# Fitting an antibody to a greasy, charged patch on TusA

How do you cover a hydrophobic patch that has charges all around it? On the sulfurtransferase TusA, this site spans a loop and neighboring helices, with methionine, proline, valine and isoleucine lying beside lysines, an arginine and an aspartate. A binder has to bury the greasy parts without stranding the charged ones away from water.

Our binder is an antibody Fv. Nothing here has been measured: structures and binding outcomes alike are a model's predictions.

Target sequence: MEREIGKPDLEFDARGMKCPMPVIKARKYLDQLKTGQILLILADDPGAKKDFPAFCSQTGHELIASQEENGVFKFYIRKR

Starting binder: VH: QVQLQQSGPRLVRPSQTLSLTCAISGDSITNYLYGWSWIRQSPSRGLEWLGRTFYVTSWKNDYAVSVKSRITVNPDTSRNQFTLQLNSVTPEDTALYYCARDKFSDSEPDSVTLDYWGQGTLVTVSS VL: QSALTQPASVSGSPGQSITISCTGTSSDGGRLGVVNWYQQHPDKAPKVLLYEDSKRASGVSSRFSGSKSGNTASLTISGLQAEDQADYHCSSGPDPTVTVFGGGTKLTVL

Backbone model:
Amino acid sequence: MEREIGKPDLEFDARGMKCPMPVIKARKYLDQLKTGQILLILADDPGAKKDFPAFCSQTGHELIASQEENGVFKFYIRKR
Amino acid sequence: QVQLQQSGPRLVRPSQTLSLTCAISGDSITNYLYGWSWIRQSPSRGLEWLGRTFYVTSWKNDYAVSVKSRITVNPDTSRNQFTLQLNSVTPEDTALYYCARDKFSDSEPDSVTLDYWGQGTLVTVSS
Amino acid sequence: QSALTQPASVSGSPGQSITISCTGTSSDGGRLGVVNWYQQHPDKAPKVLLYEDSKRASGVSSRFSGSKSGNTASLTISGLQAEDQADYHCSSGPDPTVTVFGGGTKLTVL
């Protein structure tokens, strides 16, 4: 399935954070957004590759895209 | 109005396993905003955090270095409770044991606060 | 061997202000992290008073205040009252995966 990536409405830098803090703070930022808006999350913990897809599945937020570049993971999440 | 209710044996023989249970009401053990900890208190060492379990995308644990080789904290989602198991106990493990809820901060810098505590269980390790 | 140092006891008279310190050790190469404070009356479980260095928990009187500077955190109780007589514990950790407590401070109200 091809996904469109818009300009994110908010960016959250979670690099250097330990579990569970990236997910806790991501929820806080998504609460600030309106339905349809996009949060970009930056992470460098390998566990994030499992954590954020599962978080989206559990909350109903849409994981639009995930990317990896130079050890940095990017997650684009659309607020449901 | 979260409440934590403890239960378990109060006397344990040396070399055996200490097991305690903490039942949660008013919240779900799978609420990813929170963790579930055990703490103990003795006259010689004061308050001592032992470890916790928490659910993010799977069950995870953090344990204090001093007990890491002997401790297990297990969730039971069907009963909304969690347990402490401390193996190979000695009289040095005699203490008042508490369970508590960890509140993970949503602001920086990252931190954890123990915001609700159980009533305490005095466990004596004696032959 | 607590990683956080507190005075063993402090005393004060009704109406006075008192301060309880909590000092991190330099043996771990780190500064004192985020500090919480807990109040414990005799035969009761601890109760959170302050979190995130200085934020009061719900229902906690404004007579309780917290501060942190460098490697030392302080709990100040103003307008001391008889019911303030209790044990006080600080806690901190280098990150959220570890919690350590101070040795505790017994406050006596004279």

Binder residues are marked HC (heavy chain) or LC (light chain), and unmarked residues belong to TusA. Numbering runs sequentially along each chain. Each mutant is built on, and compared with, the best design so far, called the baseline.

## 1. HC D110N

HC Asp110, in CDR-H3, rests against Met21 and forms a salt bridge with Lys25. Modeled as asparagine, it appears to enhance binding, and this mutant becomes the baseline. The amide hydrogen-bonds to the backbone of Gly16 and Lys18, while several contacts shift elsewhere. Unlike aspartate, asparagine can donate hydrogen bonds, which may suit this target loop.

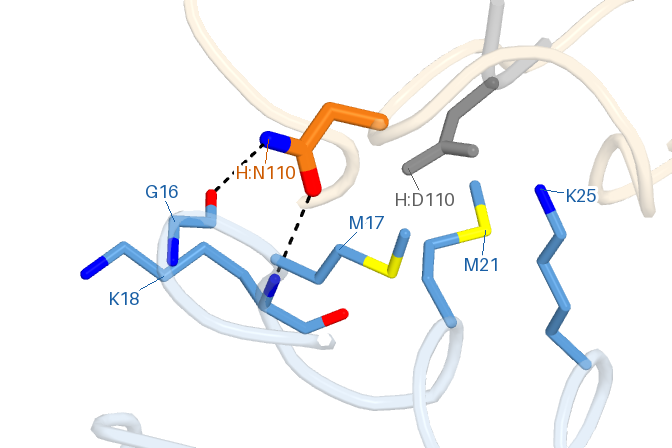
HC D110N, with the old side chain gray, the new one orange, and target residues Gly16, Met17, Lys18, Met21 and Lys25 blue. Each close-up shows one of several predicted models, with close polar atoms joined by dashes; the text follows the consensus of the predictions, so the two can differ.

## 2. HC Y32W

HC Tyr32, in CDR-H1, lies against Ile24 and Arg27. The tryptophan variant is predicted to bind about as well as the baseline, which stays. The larger ring touches the same residues, apparently adding little.

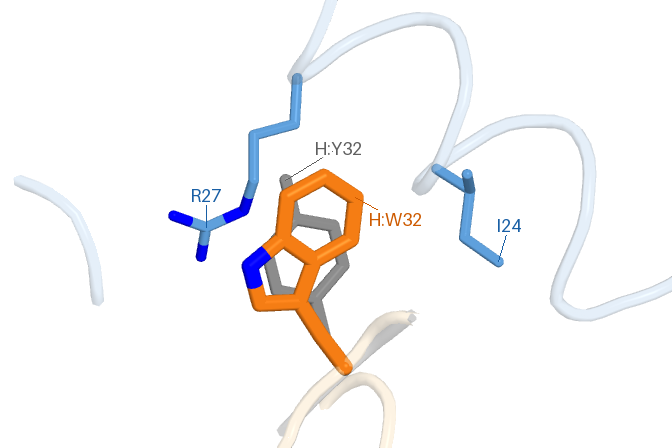
HC Y32W beside Ile24 and Arg27.

## 3. HC Y32S/F54Y/P109T

HC Tyr32 covers Ile24 and Arg27, HC Phe54 in CDR-H2 meets Cys19 and Pro20, and HC Pro109 in CDR-H3 touches Met17. The predicted outcome is a loss. Serine only grazes the old partners, tyrosine keeps the phenylalanine's contacts, and threonine trades Met17 for a backbone hydrogen bond to Lys25. HC Asn110 also loses its bond to Gly16. Thinner packing is a plausible cause.

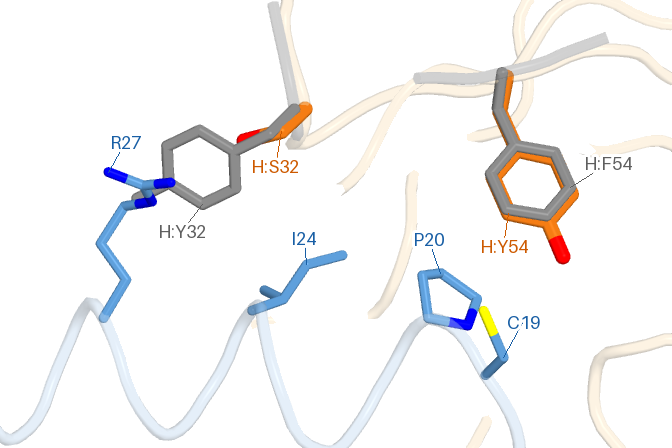
HC F54Y and Y32S with Cys19, Pro20, Ile24 and Arg27.

## 4. HC F104L

HC Phe104, in CDR-H3, sits on Pro20, Met21 and Ile24, where the target loop enters a helix. With leucine, the modeled association deteriorates sharply. No reliable pose emerges, so new contacts are unknown, but being hydrophobic is apparently not enough here.

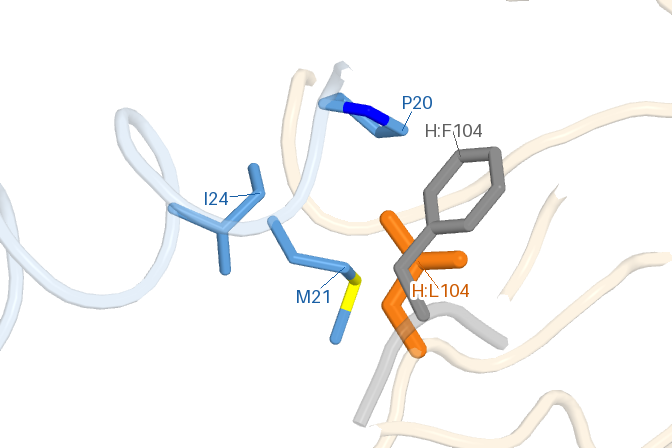
HC F104L with Pro20, Met21 and Ile24.

## 5. HC F104M/S111T

This mutant changes the same ring along with HC Ser111, a CDR-H3 residue that brushes Met21. Binding-wise, it is predicted to be severely impaired, and the complex cannot be placed with confidence. Flexible methionine may be a poor substitute for a flat ring, though threonine could contribute.

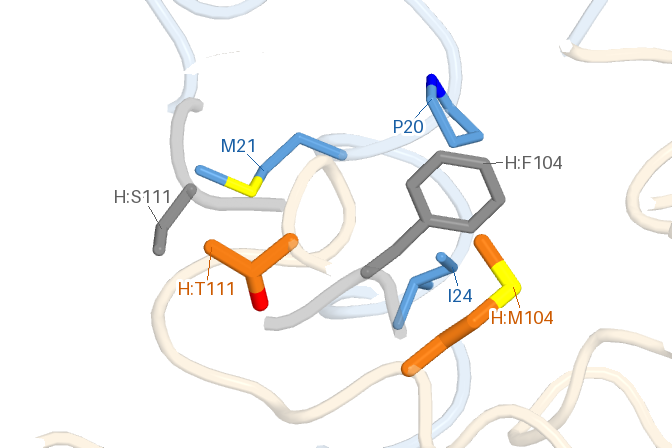
HC F104M/S111T with Pro20, Met21 and Ile24.

## 6. HC F104D

Here aspartate replaces the ring over Pro20, Met21 and Ile24. The baseline is expected to be the better binder by far. The pose is again uncertain, but pressing a carboxylate onto nonpolar side chains would probably cost it water without supplying a partner.

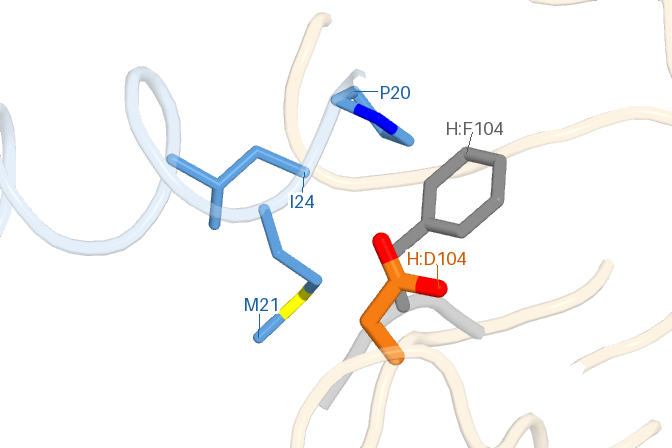
HC F104D with Pro20, Met21 and Ile24.

## 7. HC T57Q/D106E

HC Thr57, in CDR-H2, nestles against Asp51, Ala54 and Phe55, with a hydrogen bond to Asp51 and a backbone one to Gln58. HC Asp106, in CDR-H3, pairs with Lys28. Lengthening both appears to impair binding greatly in the model, leaving no dependable pose. Glutamine may crowd the helix, but the two mutations cannot be separated.

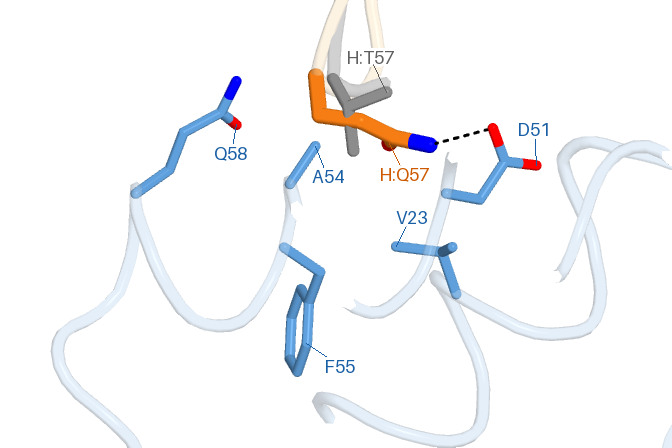
HC T57Q with Val23, Asp51, Ala54, Phe55 and Gln58.

## 8. HC Y32K/D106N

HC Tyr32 leans on Ile24 and Arg27, while HC Asp106 makes its salt bridge to Lys28. This variant is computed to be little different from the baseline, which is kept. Lysine brings a like charge near Arg27, asparagine only skims Lys25 and Lys28, and HC Val56 picks up Cys19. The contacts don't readily explain this tolerance.

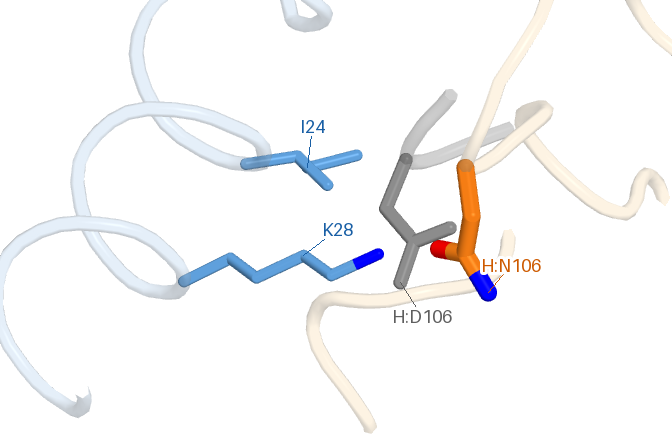
HC D106N with Ile24 and Lys28.

## 9. HC F104M/S107E and LC D95Y

HC Phe104 covers Pro20, Met21 and Ile24, HC Ser107 just reaches Lys25, and LC Asp95 in CDR-L3 lies against Lys18. The predicted outcome is a large loss, with no trustworthy pose. Removing the phenylalanine could be enough to explain it, given the earlier single mutants.

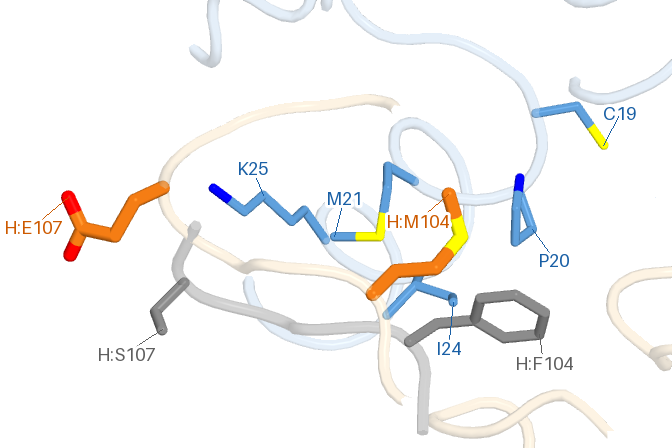
HC F104M/S107E with Cys19, Pro20, Met21, Ile24 and Lys25.

## 10. HC V56F

HC Val56, in CDR-H2, fits against Pro20 and Val23. With phenylalanine, predicted association falls off steeply. The ring keeps both partners and reaches Asp51, but neighboring HC Thr57 loses Phe55 and its backbone bond to Gln58. The bulk probably pushes that neighbor out of place.

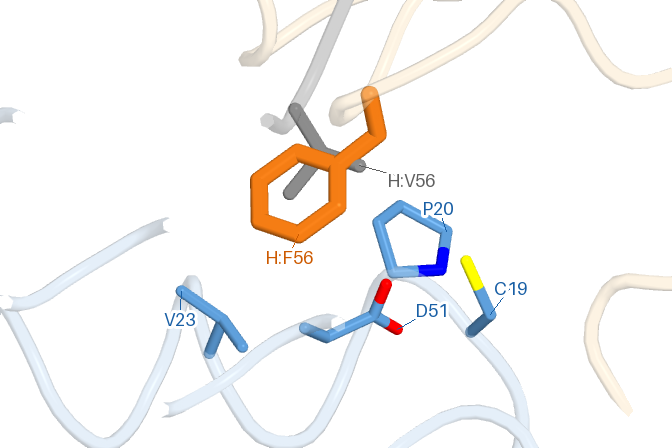
HC V56F with Cys19, Pro20, Val23 and Asp51.

## 11. HC Y32N/S111I

HC Tyr32 contacts Ile24 and Arg27, and HC Ser111 sits at the edge of Met21. Modeled binding is badly impaired. Asparagine hardly reaches the tyrosine's partners, isoleucine finds no lasting contact, and LC Pro96 comes off Lys18 and Met21. Bulk at HC position 111 may disturb how the light chain sits.

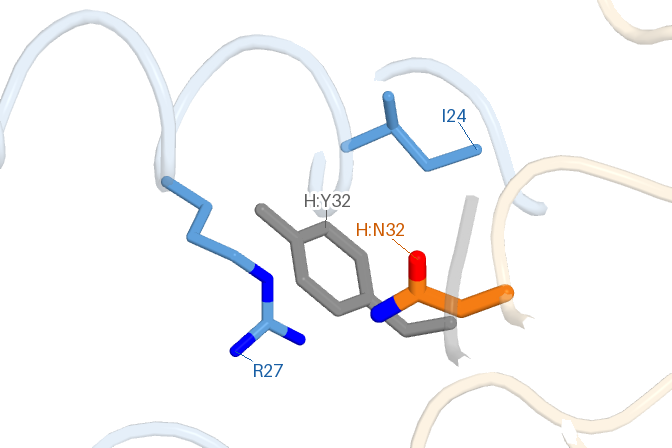
HC Y32N beside Ile24 and Arg27.

## 12. HC L33I and LC P96V

HC Leu33, in CDR-H1, grazes Ile24, and LC Pro96, in CDR-L3, rests on Lys18 and Met21. With both changed, the baseline is predicted to be outperformed, so the pair is carried forward. Isoleucine now sits firmly against Ile24, while valine keeps the proline's partners. Closer packing or a less constrained light-chain loop could be responsible.

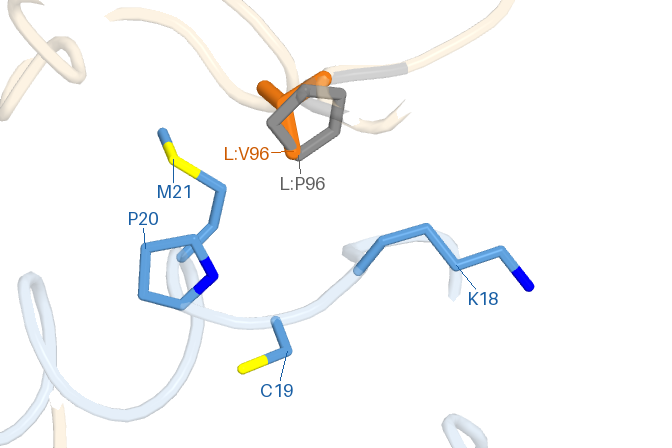
LC P96V with Lys18, Cys19, Pro20 and Met21.

## 13. HC I33L/P109S

HC Ile33 touches Ile24, and HC Pro109 touches Met17. Modeling this pair appears to leave binding about the same, so the baseline stands. Leucine holds on to Ile24, and serine exchanges Met17 for a backbone hydrogen bond to Lys25. HC Asn110 takes up the Met17 contact, perhaps compensating.

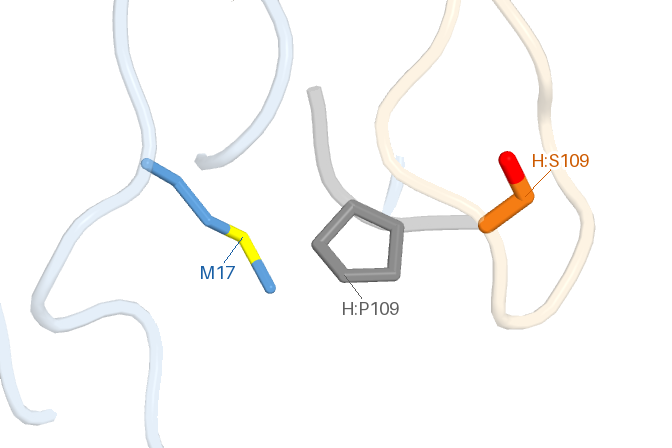
HC P109S beside Met17.

## 14. HC I33E/T57V

HC Ile33 meets Ile24, while HC Thr57 hydrogen-bonds to Asp51. The variant is predicted to bind much like the baseline and is not kept. Glutamate only brushes Ile24 and Lys28. Valine gives up the Asp51 hydrogen bond but retains the packing and the backbone bond to Gln58, suggesting that threonine's branched shape matters more than its hydroxyl.

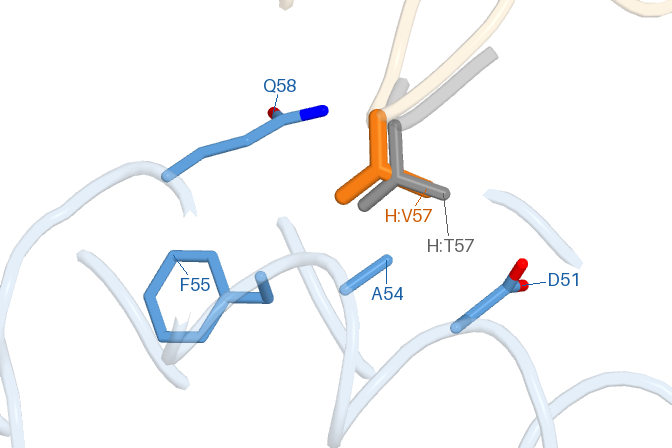
HC T57V with Asp51, Ala54, Phe55 and Gln58.

## 15. HC V56S/S105L/S111Y

HC Val56 covers Pro20 and Val23. HC Ser105 lightly touches Met21 and Ile24, and HC Ser111 skims Met21. The computed outcome is a heavy loss. The new serine loses Val23, leucine only grazes Met21, and tyrosine has no stable target contact. Lost packing and misplaced bulk are both plausible causes.

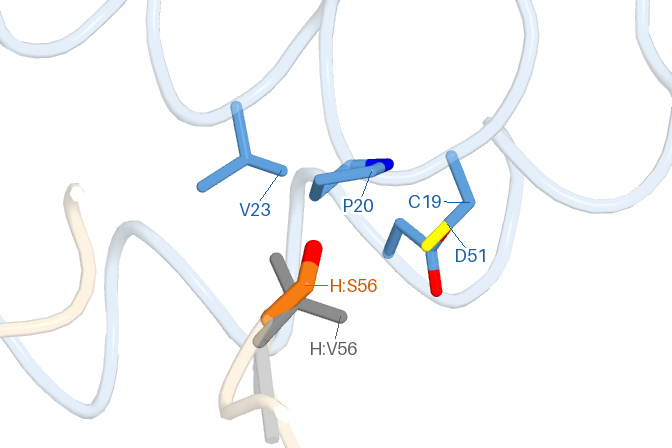
HC V56S with Cys19, Pro20, Val23 and Asp51.

## 16. HC S111Y and LC D95R

HC Ser111 borders Met21, and LC Asp95 lies along Lys18. With these mutations, modeled association weakens greatly. Tyrosine finds no steady partner, arginine scarcely reaches Lys18, LC Val96 loses Met21, and LC Thr97 loses Lys18. Charge repulsion, crowding by the tyrosine, or both may dislodge CDR-L3.

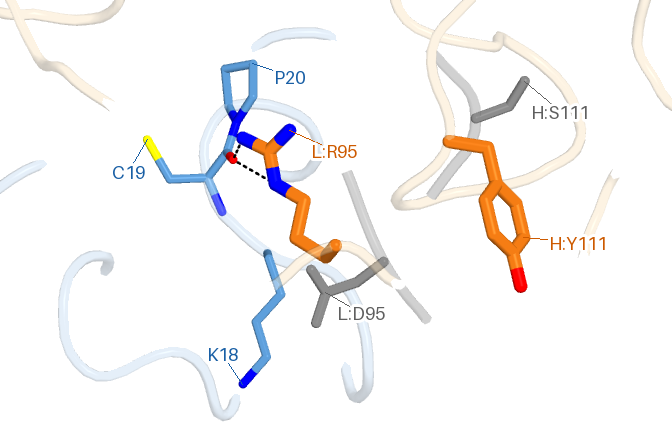
LC D95R and HC S111Y with Lys18, Cys19 and Pro20.

## 17. HC T57S and LC D95T

HC Thr57 engages Asp51, Ala54, Phe55 and Gln58, while LC Asp95 contacts Lys18. Predicted binding is impaired. Serine keeps the Asp51 hydrogen bond and meets Lys50 but loses the other contacts, and CDR-L3 lets go of Lys18. Losing either the methyl group or the negative charge could let the binder shift.

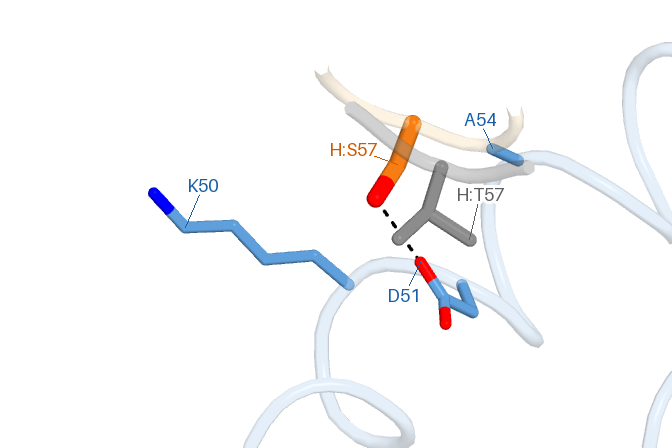
HC T57S with Lys50, Asp51 and Ala54, the old binder overlaid on the new pose.

## 18. HC I33L/Y34S/V56I

HC Ile33 rests on Ile24, HC Tyr34 has no persistent target contact, and HC Val56 meets Pro20 and Val23. This mutant is expected to outperform the baseline, and it takes over. Leucine and isoleucine keep their predecessors' partners, serine stays off the target, and HC Ser107 gains a backbone hydrogen bond to Lys25. Isoleucine may fill the space over Pro20 and Val23 better, though no mutant isolates it.

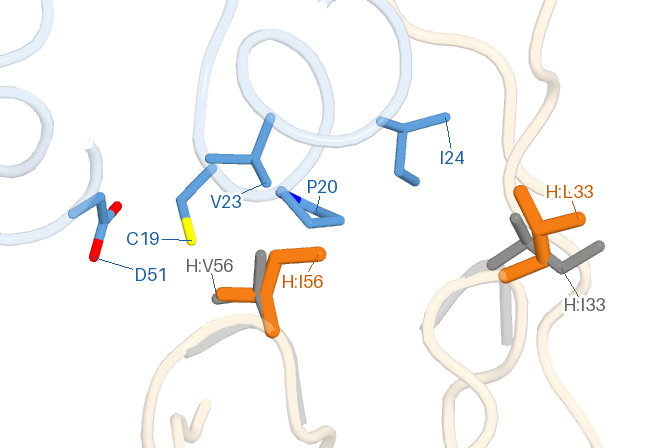
HC V56I and I33L with Cys19, Pro20, Val23, Ile24 and Asp51.

## What TusA wants from a binder

Mutant 18 is the best design overall, with a confidently modeled interface and far better predicted binding than the start. It carries HC Y34S/V56I/D110N and LC P96V.

Final binder: VH: QVQLQQSGPRLVRPSQTLSLTCAISGDSITNYLSGWSWIRQSPSRGLEWLGRTFYITSWKNDYAVSVKSRITVNPDTSRNQFTLQLNSVTPEDTALYYCARDKFSDSEPNSVTLDYWGQGTLVTVSS VL: QSALTQPASVSGSPGQSITISCTGTSSDGGRLGVVNWYQQHPDKAPKVLLYEDSKRASGVSSRFSGSKSGNTASLTISGLQAEDQADYHCSSGPDVTVTVFGGGTKLTVL

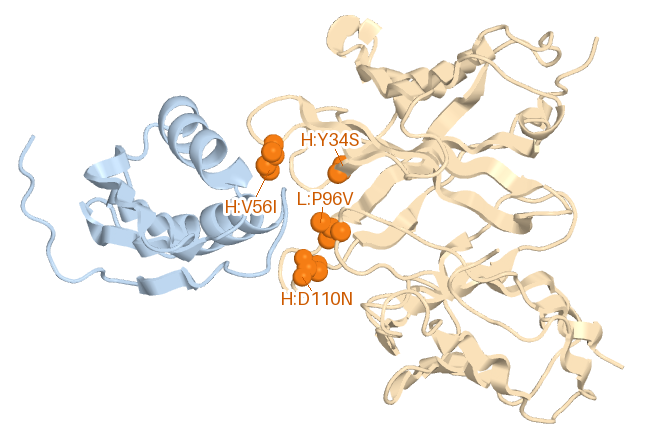
The final complex, with TusA pale blue, the binder pale orange, and side chains that differ from the start as orange spheres.

The predictions favor a hydrophobic center: HC Phe104 over Pro20, Met21 and Ile24, with HC Phe54 alongside and valine or isoleucine at HC position 56. They also favor a small branched residue at HC position 57, and asparagine over aspartate at HC position 110, facing the target loop's backbone. LC Asp95 and LC Val96 cover Lys18 in the best design, though the evidence for them comes from combined mutations. HC positions 32 and 33 seem more forgiving, but both mutants with a short polar residue at the former fare worse.

The model argues against replacing HC Phe104 or putting phenylalanine at HC position 56. Less directly, it also disfavors enlarging HC Ser111 or removing LC Asp95. Despite the charges around this site, close fit appears to count for more than the salt bridges to Lys25 and Lys28.